The binder covered a surface of a bacterial HicA family toxin, from a type II toxin-antitoxin system, made up of strands, a protruding proline-containing loop and neighbouring helices. Arginines and lysines lay there among small hydrophobic patches. The binder was an antibody Fv, numbered here sequentially along each chain. All structures and outcomes came from computation, and no affinity was measured.

Target sequence: MTRKVRDVVRALEQRGWVCVRQNGTSHRQFRKPGNPFVVTIHGKPSDDLARGTLSDIIRKSGITLFE

Starting design: VH: QVQLVQSGAEVKKPGASVKVSCKASGYTSDDNDNSWVRQAPGQGLEWMGWILTNKPTANYAQKLQGRVTMTTDTSTSTAYMELRSLRSDDTAVYYCARLAEDSDENRLLWGRGTLVTVSS VL: DIQMTQSPSSVSASVGDRVTITCRASQGISRQLAWYQQKPGKAPKLLIYAANNLQSGVPSRFSGSGSGTDFTLTISSLQPEDFATYYCQQPYDVPVTFGGGTKVEIK

This is the structural model for those sequences.
Amino acid sequence: MTRKVRDVVRALEQRGWVCVRQNGTSHRQFRKPGNPFVVTIHGKPSDDLARGTLSDIIRKSGITLFE
Amino acid sequence: QVQLVQSGAEVKKPGASVKVSCKASGYTSDDNDNSWVRQAPGQGLEWMGWILTNKPTANYAQKLQGRVTMTTDTSTSTAYMELRSLRSDDTAVYYCARLAEDSDENRLLWGRGTLVTVSS
Amino acid sequence: DIQMTQSPSSVSASVGDRVTITCRASQGISRQLAWYQQKPGKAPKLLIYAANNLQSGVPSRFSGSGSGTDFTLTISSLQPEDFATYYCQQPYDVPVTFGGGTKVEIK
């Protein structure tokens, strides 16, 4: 399943993830208290995230609500 | 390689304050996120809080609100945790934890801990 | 606050034994749970993240499972270096909380 960048970012933010670094216009890094990983998001809000990238975010975040 | 170096052990009296430092060597990112966790002798781990650049005060464990201040100094890659109005039950090892950005996928580093003893 | 109830508080085991440690959250936390190992005088070390993902460099005899409220850490064949205290931790909501710990001791 593919998801838009903006939808994944919104879901992360709703669950307490905070953008801590943005390199350029389309590379963002997110952190959450107590989570040992950085989640990196590439792309414009309207872009689709690749299936492999989405799987990596789910793996690191433990968020199971991404479709 | 990134290492976290914490300040040395301290002995304090009740009512005093302590400021523990945590310096990241070899780290060049402007990322300032640090977590602080403490462990009383023979006890479990207790999360104290988390700081990011420009973070709101809601980063602290509720039981420590009003007594703890966490800060960072990006020019020296150092994080600080200050605990005020010390009580004997604040005796603990204080750990800092921070992401180390290197060639590996995002590795969490822990400092070796700083023993703070509060006794009359 | 989300309470993390860990059991047993201690276990006596021999090298080669299978050891299972459980952790229960007071509310659903999806898969947002980590397991840490701590040896005396040392900082905690991350073993498992997001319930069932093995951290790099951690031996494959460690595994995690669970979702929602009930989680387990399993050591399939206990080794001498595995005698330590194990903690679960939820990063689902603030304040971040830990289980009370499980001490794995030599029998």
């Amino acid at each position: 399943m593919t998801r838009k960048v903006r939808d994944v970012v919104r879901a992360l933010e709703q669950r307490g993830w905070v953008c801590v670094r943005q390199n350029g216009t389309s590379h963002r890094q997110f952190r959450k208290p107590g989570n040992p990983f950085v989640v990196t998001i590439h792309g414009k809000p309207s872009d689709d995230l690749a299936r492999g990238t989405l799987s990596d975010i789910i793996r690191k975040s433990g968020i199971t609500l991404f479709e | 390689q990134v290492q976290l170096v914490q300040s040395g052990a301290e002995v304090k009296k009740p009512g005093a304050s302590v400021k523990v430092s945590c310096k990241a060597s070899g780290y060049t990112s402007d990322d300032n996120d640090n977590s602080w966790v403490r462990q009383a002798p023979g006890q479990g781990l207790e999360w104290m809080g988390w700081i990011l650049t420009n973070k709101p005060t809601a980063n602290y464990a509720q039981k420590l609100q009003g007594r703890v201040t966490m800060t960072t100094d990006t020019s020296t890659s150092t994080a600080y945790m200050e605990l005020r109005s010390l009580r004997s039950d604040d005796t603990a090892v204080y750990y800092c934890a921070r992401l180390a950005e290197d060639s590996d996928e995002n590795r969490l580093l822990w400092g070796r801990g700083t023993l703070v003893t509060v006794s009359s | 606050d989300i309470q993390m109830t860990q059991s047993p508080s201690s276990v006596s085991a021999s090298v080669g034994d299978r050891v299972t440690i459980t952790c229960r959250a007071s509310q659903g936390i999806s898969r947002q749970l980590a397991w840490y190992q701590q040896k005396p005088g040392k900082a905690p070390k991350l073993l498992i993240y997001a319930a069932n993902n093995l951290q790099s460099g951690v031996p494959s005899r460690f595994s995690g499972s669970g979702s929602g409220t009930d989680f387990t850490l399993t050591i399939s064949s206990l080794q001498p270096e595995d005698f330590a205290t194990y903690y679960c931790q939820q990063p689902y909501d603030v304040p971040v909380t830990f289980g009370g710990g499980t001490k794995v001791e030599i029998k």

## Heavy-chain Ser29

Heavy-chain p.Ser29Ala retained the predicted affinity of the starting design, which remained the current lead. In CDR-H1, the serine had only grazed target Arg21, and alanine made no stable contact. Heavy-chain Leu52 also lost its packing against target Val18, at no evident cost. The serine hydroxyl appeared dispensable.

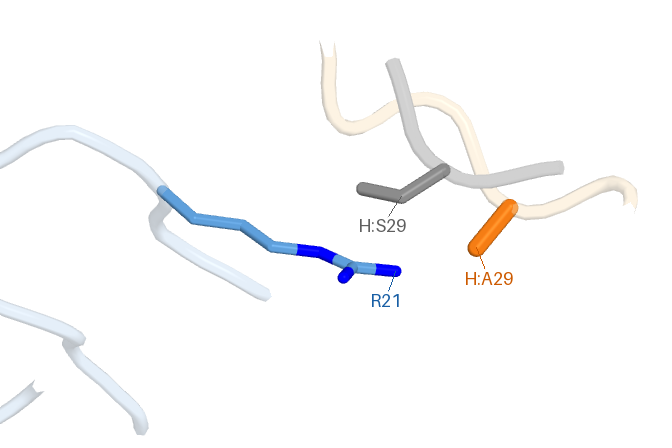
Heavy-chain p.Ser29Ala beside target Arg21, with the old side chain in gray, the new one in orange and target residues in blue. Throughout, dashed lines are the polar contacts of just the one model drawn; the discussion ignores those that don't recur across predictions.

## Heavy-chain Leu99

With heavy-chain p.Leu99Ile, the binder was predicted to bind more readily, and this candidate became the current lead. Both side chains packed against target Arg31 and Val38 from CDR-H3, so the contacts did not explain the gain. Isoleucine branches closer to the backbone and may have fitted the same space better.

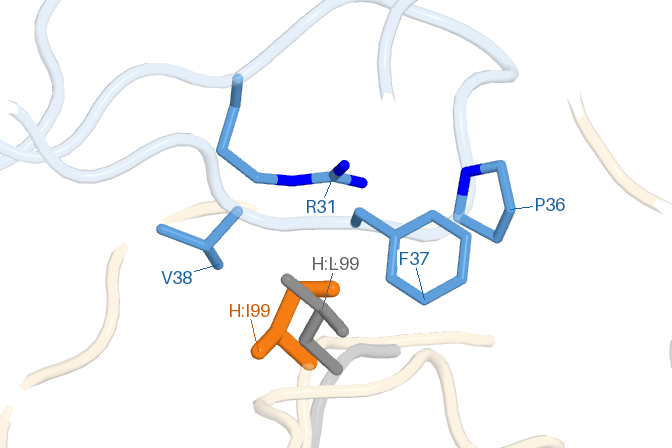
Heavy-chain p.Leu99Ile with target Arg31, Pro36, Phe37 and Val38.

## Heavy-chain Asn54

Following heavy-chain p.Asn54Gln, modelled binding was less tight than that of the current lead. The CDR-H2 asparagine had no stable contact in this comparison, while the longer glutamine brushed target Val20 and Arg21. Heavy-chain Asp30 and Asp31 gained salt bridges to that arginine, leaving the decline unexplained. The substitution was dropped.

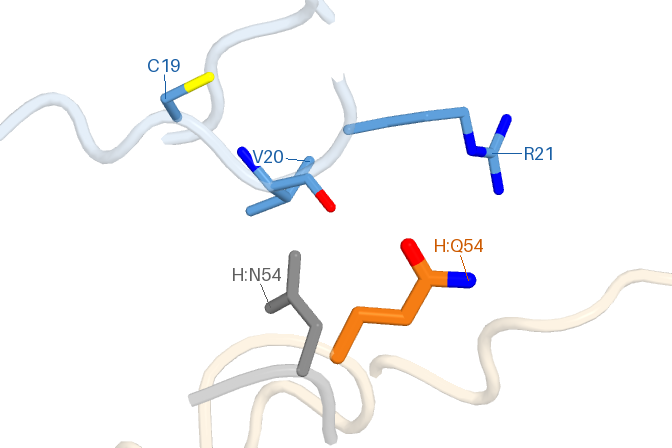
Heavy-chain p.Asn54Gln with target Cys19, Val20 and Arg21.

## Light-chain Tyr49

Light-chain p.Tyr49Glu severely impaired predicted binding and was discarded. This framework tyrosine had rested against target Phe37 and Lys60. With glutamate, the complex could not be modelled reliably, so no new contacts could be assigned. A charge may have been poorly accommodated beside the phenylalanine ring.

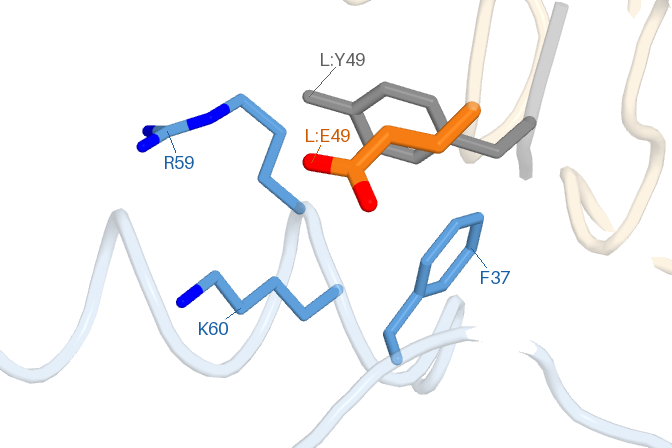
Light-chain p.Tyr49Glu with target Phe37, Arg59 and Lys60.

## Light-chain Gln32

Between the current lead and the light-chain p.Gln32Glu variant, the better predicted binder was the variant, by a wide margin. The CDR-L1 glutamine had hydrogen-bonded to target Lys32 and packed against Gly62 and Ile63. Glutamate kept the Gly62 contact and formed salt bridges with both target Lys32 and Arg15. Light-chain Tyr92 also gained packing and a backbone hydrogen bond with that arginine.

Glutamate is almost the same shape as glutamine, so the benefit probably came from placing a negative charge within reach of two positive ones. The substitution joined heavy-chain Ile99 in the current lead.

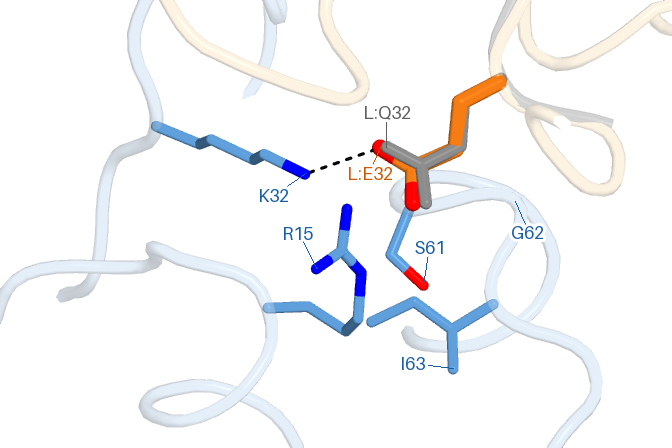
Light-chain p.Gln32Glu with target Arg15, Lys32, Gly62 and Ile63.

## Heavy-chain Asn32 and light-chain Ala50

Introducing heavy-chain p.Asn32Glu with light-chain p.Ala50Tyr lowered predicted affinity, and neither was kept. In CDR-H1, the asparagine's hydrogen bond to target Arg31 gave way to glutamate packing against Arg21 and Arg31, with a salt bridge to Arg21. In CDR-L2, alanine had skimmed target Arg59 and Gly62, whereas tyrosine packed on Gly62 and hydrogen-bonded to its backbone.

Meanwhile, light-chain Ser30 lost its own bond to that backbone, and heavy-chain Ile99 and Leu108 lost packing on target Arg31 and Pro36, respectively. New contacts may have displaced useful ones, although neither substitution could be blamed alone.

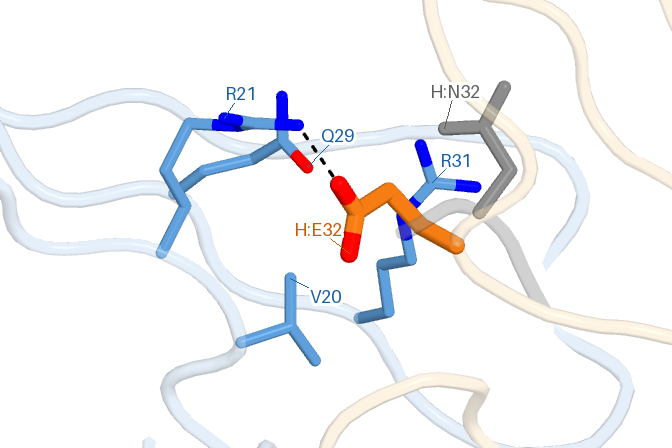
Heavy-chain p.Asn32Glu with target Val20, Arg21, Gln29 and Arg31.

## Heavy-chain Trp50 and Lys55

For heavy-chain p.Trp50Glu with p.Lys55Gln, both in CDR-H2, computed affinity diminished, and the current lead stood. Tryptophan had lain across target Arg31, Lys32 and Pro33. Glutamate still touched Pro33, formed a salt bridge with Arg31 and hydrogen-bonded to the Gly34 backbone. Glutamine packed on target Val18, which lysine had only grazed, while heavy-chain Leu52 shifted from target Val20 to Pro33. Losing the broad indole surface was a plausible cause, but the pairing left this unproven.

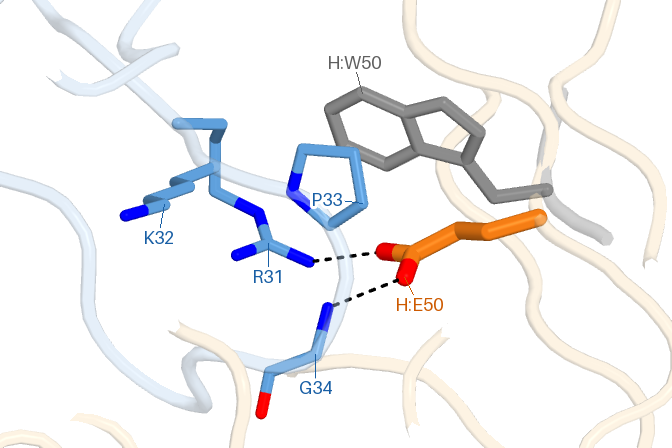
Heavy-chain p.Trp50Glu with target Arg31, Lys32, Pro33 and Gly34.

## Heavy-chain Glu101

Carrying heavy-chain p.Glu101Ala, the binder was expected to bind much as before, so the current lead was unchanged. The CDR-H3 glutamate had made marginal contact with target Arg31, and alanine made similarly slight contact with Val38. The carboxylate seemed to contribute little in this setting.

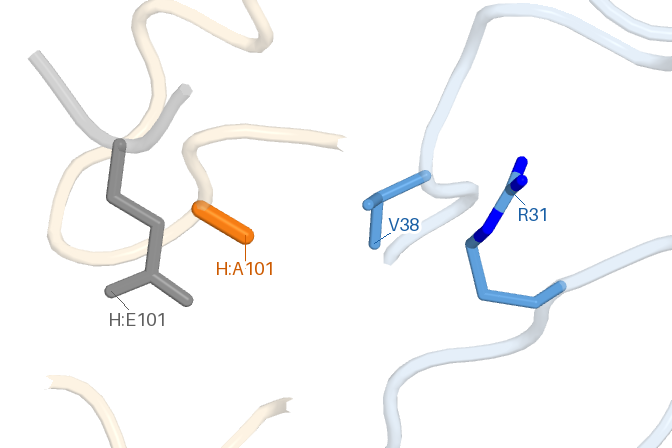
Heavy-chain p.Glu101Ala with target Arg31 and Val38.

## Light-chain Tyr49 revisited

After light-chain p.Tyr49Asp, the binder was predicted to hold the target less tightly, and tyrosine stayed. In the current lead, it packed against target Phe37 and Arg59 and hydrogen-bonded to the latter. Aspartate gave up these contacts and packed only on Pro36. Both acids had now fared poorly here despite basic neighbours, suggesting that a nearby arginine did not suffice to make a carboxylate favourable.

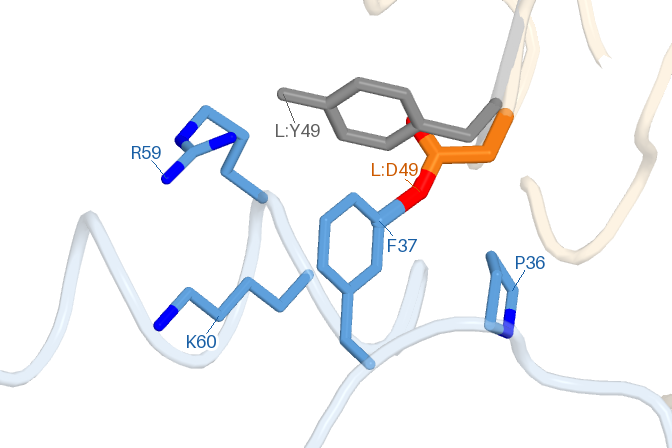
Light-chain p.Tyr49Asp with target Pro36, Phe37, Arg59 and Lys60.

## Light-chain Asp93

Light-chain p.Asp93Glu did not appreciably move predicted binding and was not adopted. The CDR-L3 aspartate had formed a salt bridge with target Arg15, whereas the longer glutamate found no lasting partner. That bridge was apparently expendable, perhaps because light-chain Glu32 already paired with the same arginine.

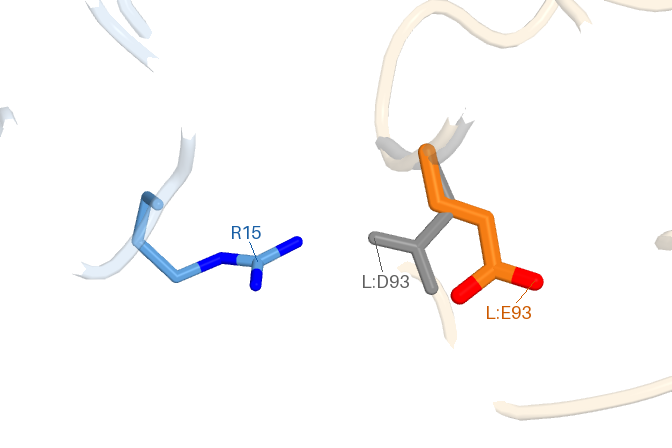
Light-chain p.Asp93Glu with target Arg15.

## Heavy-chain Ser29 revisited

Of the current lead and the heavy-chain p.Ser29Arg variant, neither was clearly the better predicted binder, and serine was retained. Its glancing contact with target Arg21 was replaced by a close approach of two positive charges. Tolerance of both alanine and arginine suggested a peripheral position where water could screen the repulsion.

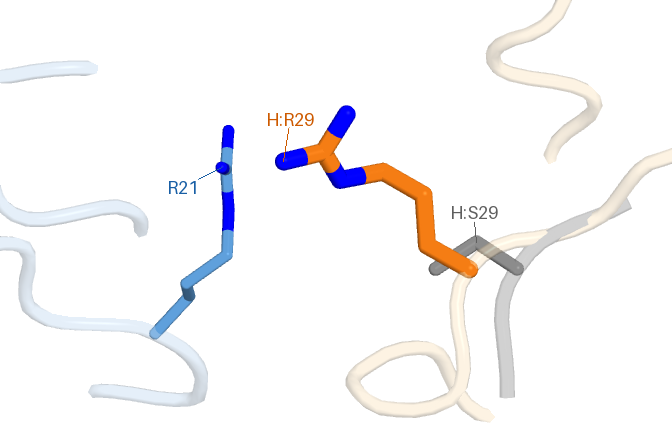
Heavy-chain p.Ser29Arg with target Arg21.

## An amide at light-chain position 49

Introducing light-chain p.Tyr49Asn kept predicted affinity about level, without displacing the current lead. In place of the tyrosine's contacts with target Phe37 and Arg59, asparagine packed on Pro36 and Phe37 and hydrogen-bonded to the backbones of Arg59 and Lys60.

An aromatic ring was therefore not essential. Asparagine resembles aspartate in size but is neutral and can donate hydrogen bonds, so the acids probably suffered from their charge or their inability to act as donors.

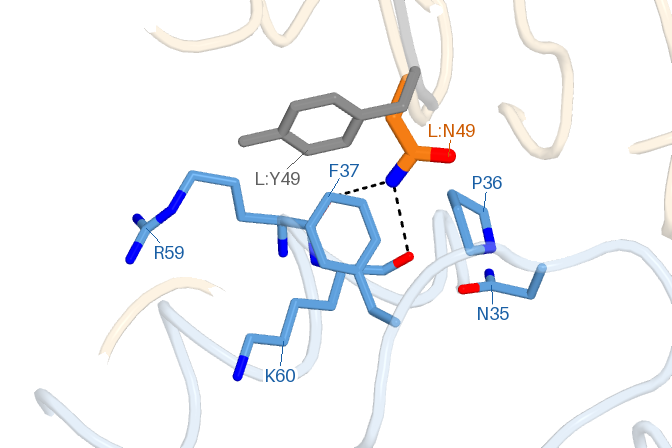
Light-chain p.Tyr49Asn with target Pro36, Phe37, Arg59 and Lys60.

## Heavy-chain Lys55

Under heavy-chain p.Lys55Tyr, modelled affinity was essentially retained, and the current lead kept its lysine. That side chain had brushed target Val18 and Cys19, while tyrosine packed against Val18. Covering this small hydrophobic spot seemed to offer little net benefit.

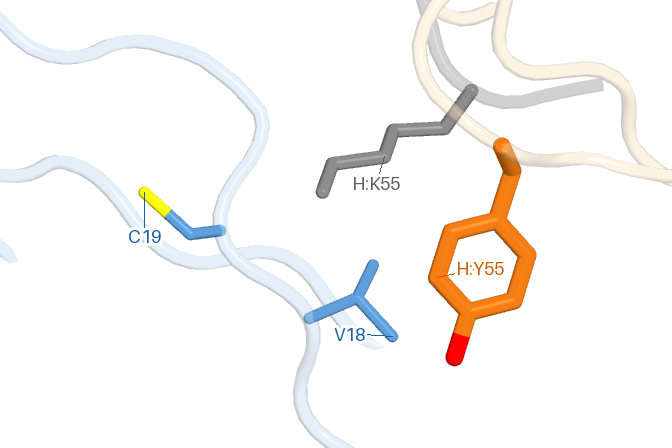
Heavy-chain p.Lys55Tyr with target Val18 and Cys19.

## Heavy-chain Glu101 revisited

With heavy-chain p.Glu101Tyr, the binder was predicted to engage the target as before, and the substitution was set aside. Tyrosine exchanged the slight contact with target Arg31 for packing on Val38. Acidic, small and aromatic residues had all performed alike here. Heavy-chain Ile99 lost a contact with target Phe37, but this had also happened in several other neutral candidates and probably mattered little.

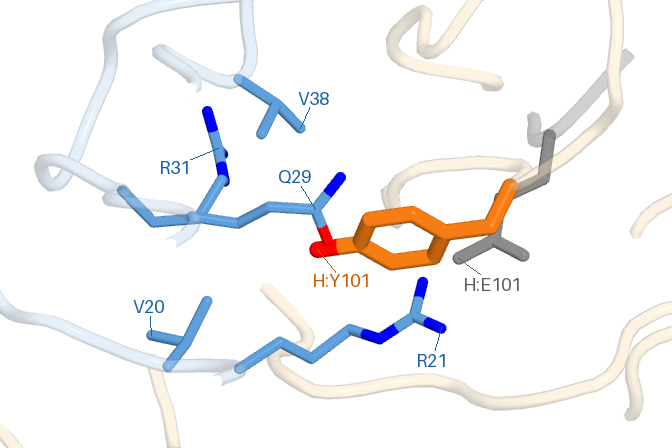
Heavy-chain p.Glu101Tyr with target Arg21, Arg31 and Val38.

## Heavy-chain Asn106 and Leu108

Following heavy-chain p.Asn106Arg and p.Leu108Glu, expected binding was about as tight as that of the current lead, which stayed in place. These CDR-H3 positions still packed on target Val38 and Pro36, respectively, and neither new charge formed a salt bridge with the target. The aliphatic portions of the new side chains may have supplied comparable packing.

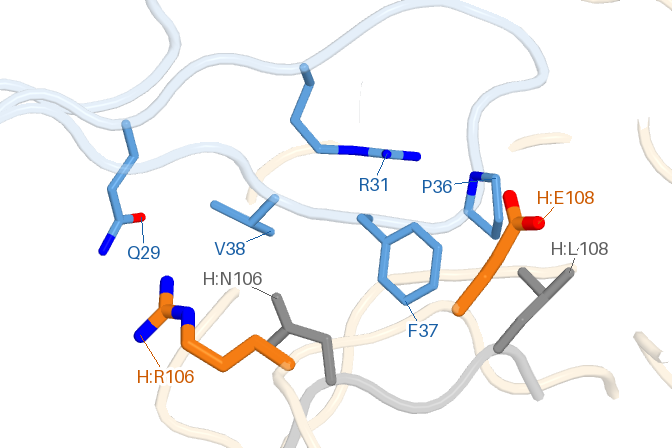
Heavy-chain p.Asn106Arg and p.Leu108Glu with target Pro36, Phe37 and Val38.

## Heavy-chain Asp31 and Asn32

Heavy-chain p.Asp31Tyr together with p.Asn32Tyr improved predicted binding, and both entered the current lead. At position 31 of CDR-H1, a salt bridge to target Arg21 became a backbone hydrogen bond with the same residue. At position 32, tyrosine replaced the hydrogen bond to target Arg31 with one to Gln29, and packed against Arg21, Gln29, Arg31 and Val38.

Aromatic rings can lie favourably along arginine side chains. This broader coverage may have outweighed losses elsewhere, including the bond from heavy-chain Asn54 to the target Val20 backbone and the packing of heavy-chain Leu108 on target Pro36. Neither tyrosine was tested alone, so the credit belonged to the pair.

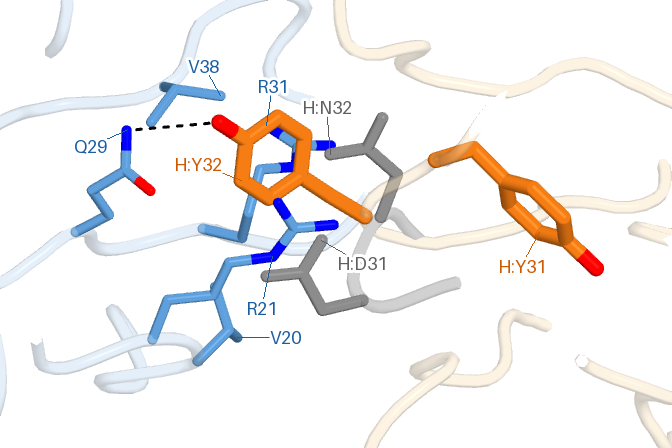
Heavy-chain p.Asp31Tyr and p.Asn32Tyr with target Arg21, Gln29, Arg31 and Val38.

## The resulting interface

The best design overall carried heavy-chain p.Asp31Tyr, p.Asn32Tyr and p.Leu99Ile with light-chain p.Gln32Glu. Its interface was modelled with confidence, and its predicted binding far exceeded that of the starting design.

Final design: VH: QVQLVQSGAEVKKPGASVKVSCKASGYTSDYYDNSWVRQAPGQGLEWMGWILTNKPTANYAQKLQGRVTMTTDTSTSTAYMELRSLRSDDTAVYYCARIAEDSDENRLLWGRGTLVTVSS VL: DIQMTQSPSSVSASVGDRVTITCRASQGISRELAWYQQKPGKAPKLLIYAANNLQSGVPSRFSGSGSGTDFTLTISSLQPEDFATYYCQQPYDVPVTFGGGTKVEIK

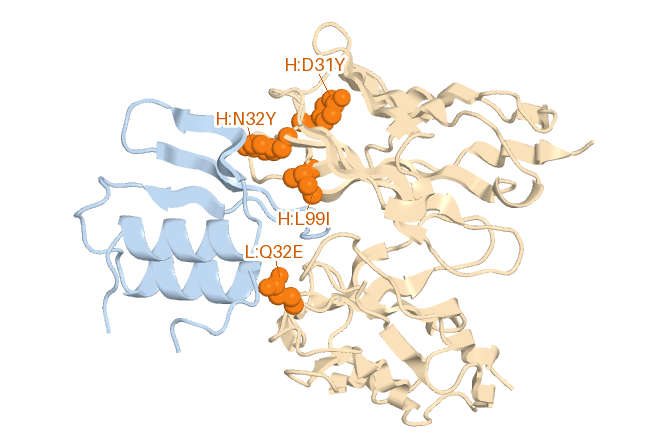
The final complex, with the target in pale blue, the binder in pale orange and side chains that differ from the start as orange spheres.

The predictions favoured, above all, an acidic side chain at light-chain position 32, bridging target Arg15 and Lys32. Along the target strand face bearing Arg21, Gln29 and Arg31, they favoured the tyrosine pair at heavy-chain positions 31 and 32, with isoleucine at position 99 packing on Arg31. Heavy-chain Asp33 kept its salt bridge to that arginine, and heavy-chain Trp50 and light-chain Pro91, Val94 and Val96 enclosed the target's Lys32 to Gly34 loop, although none was varied alone.

Near target Phe37 and Arg59, the models preferred a neutral hydrogen-bonding residue, tyrosine or asparagine, at light-chain position 49. They argued against acids there, against glutamine at heavy-chain position 54 and, less certainly, against replacing heavy-chain Trp50 with glutamate. Heavy-chain positions 29, 55 and 101 tolerated the single substitutions tried. Although this target surface was rich in positive charge, the predictions rewarded negative charge only where it was well placed, and otherwise favoured preserving close packing.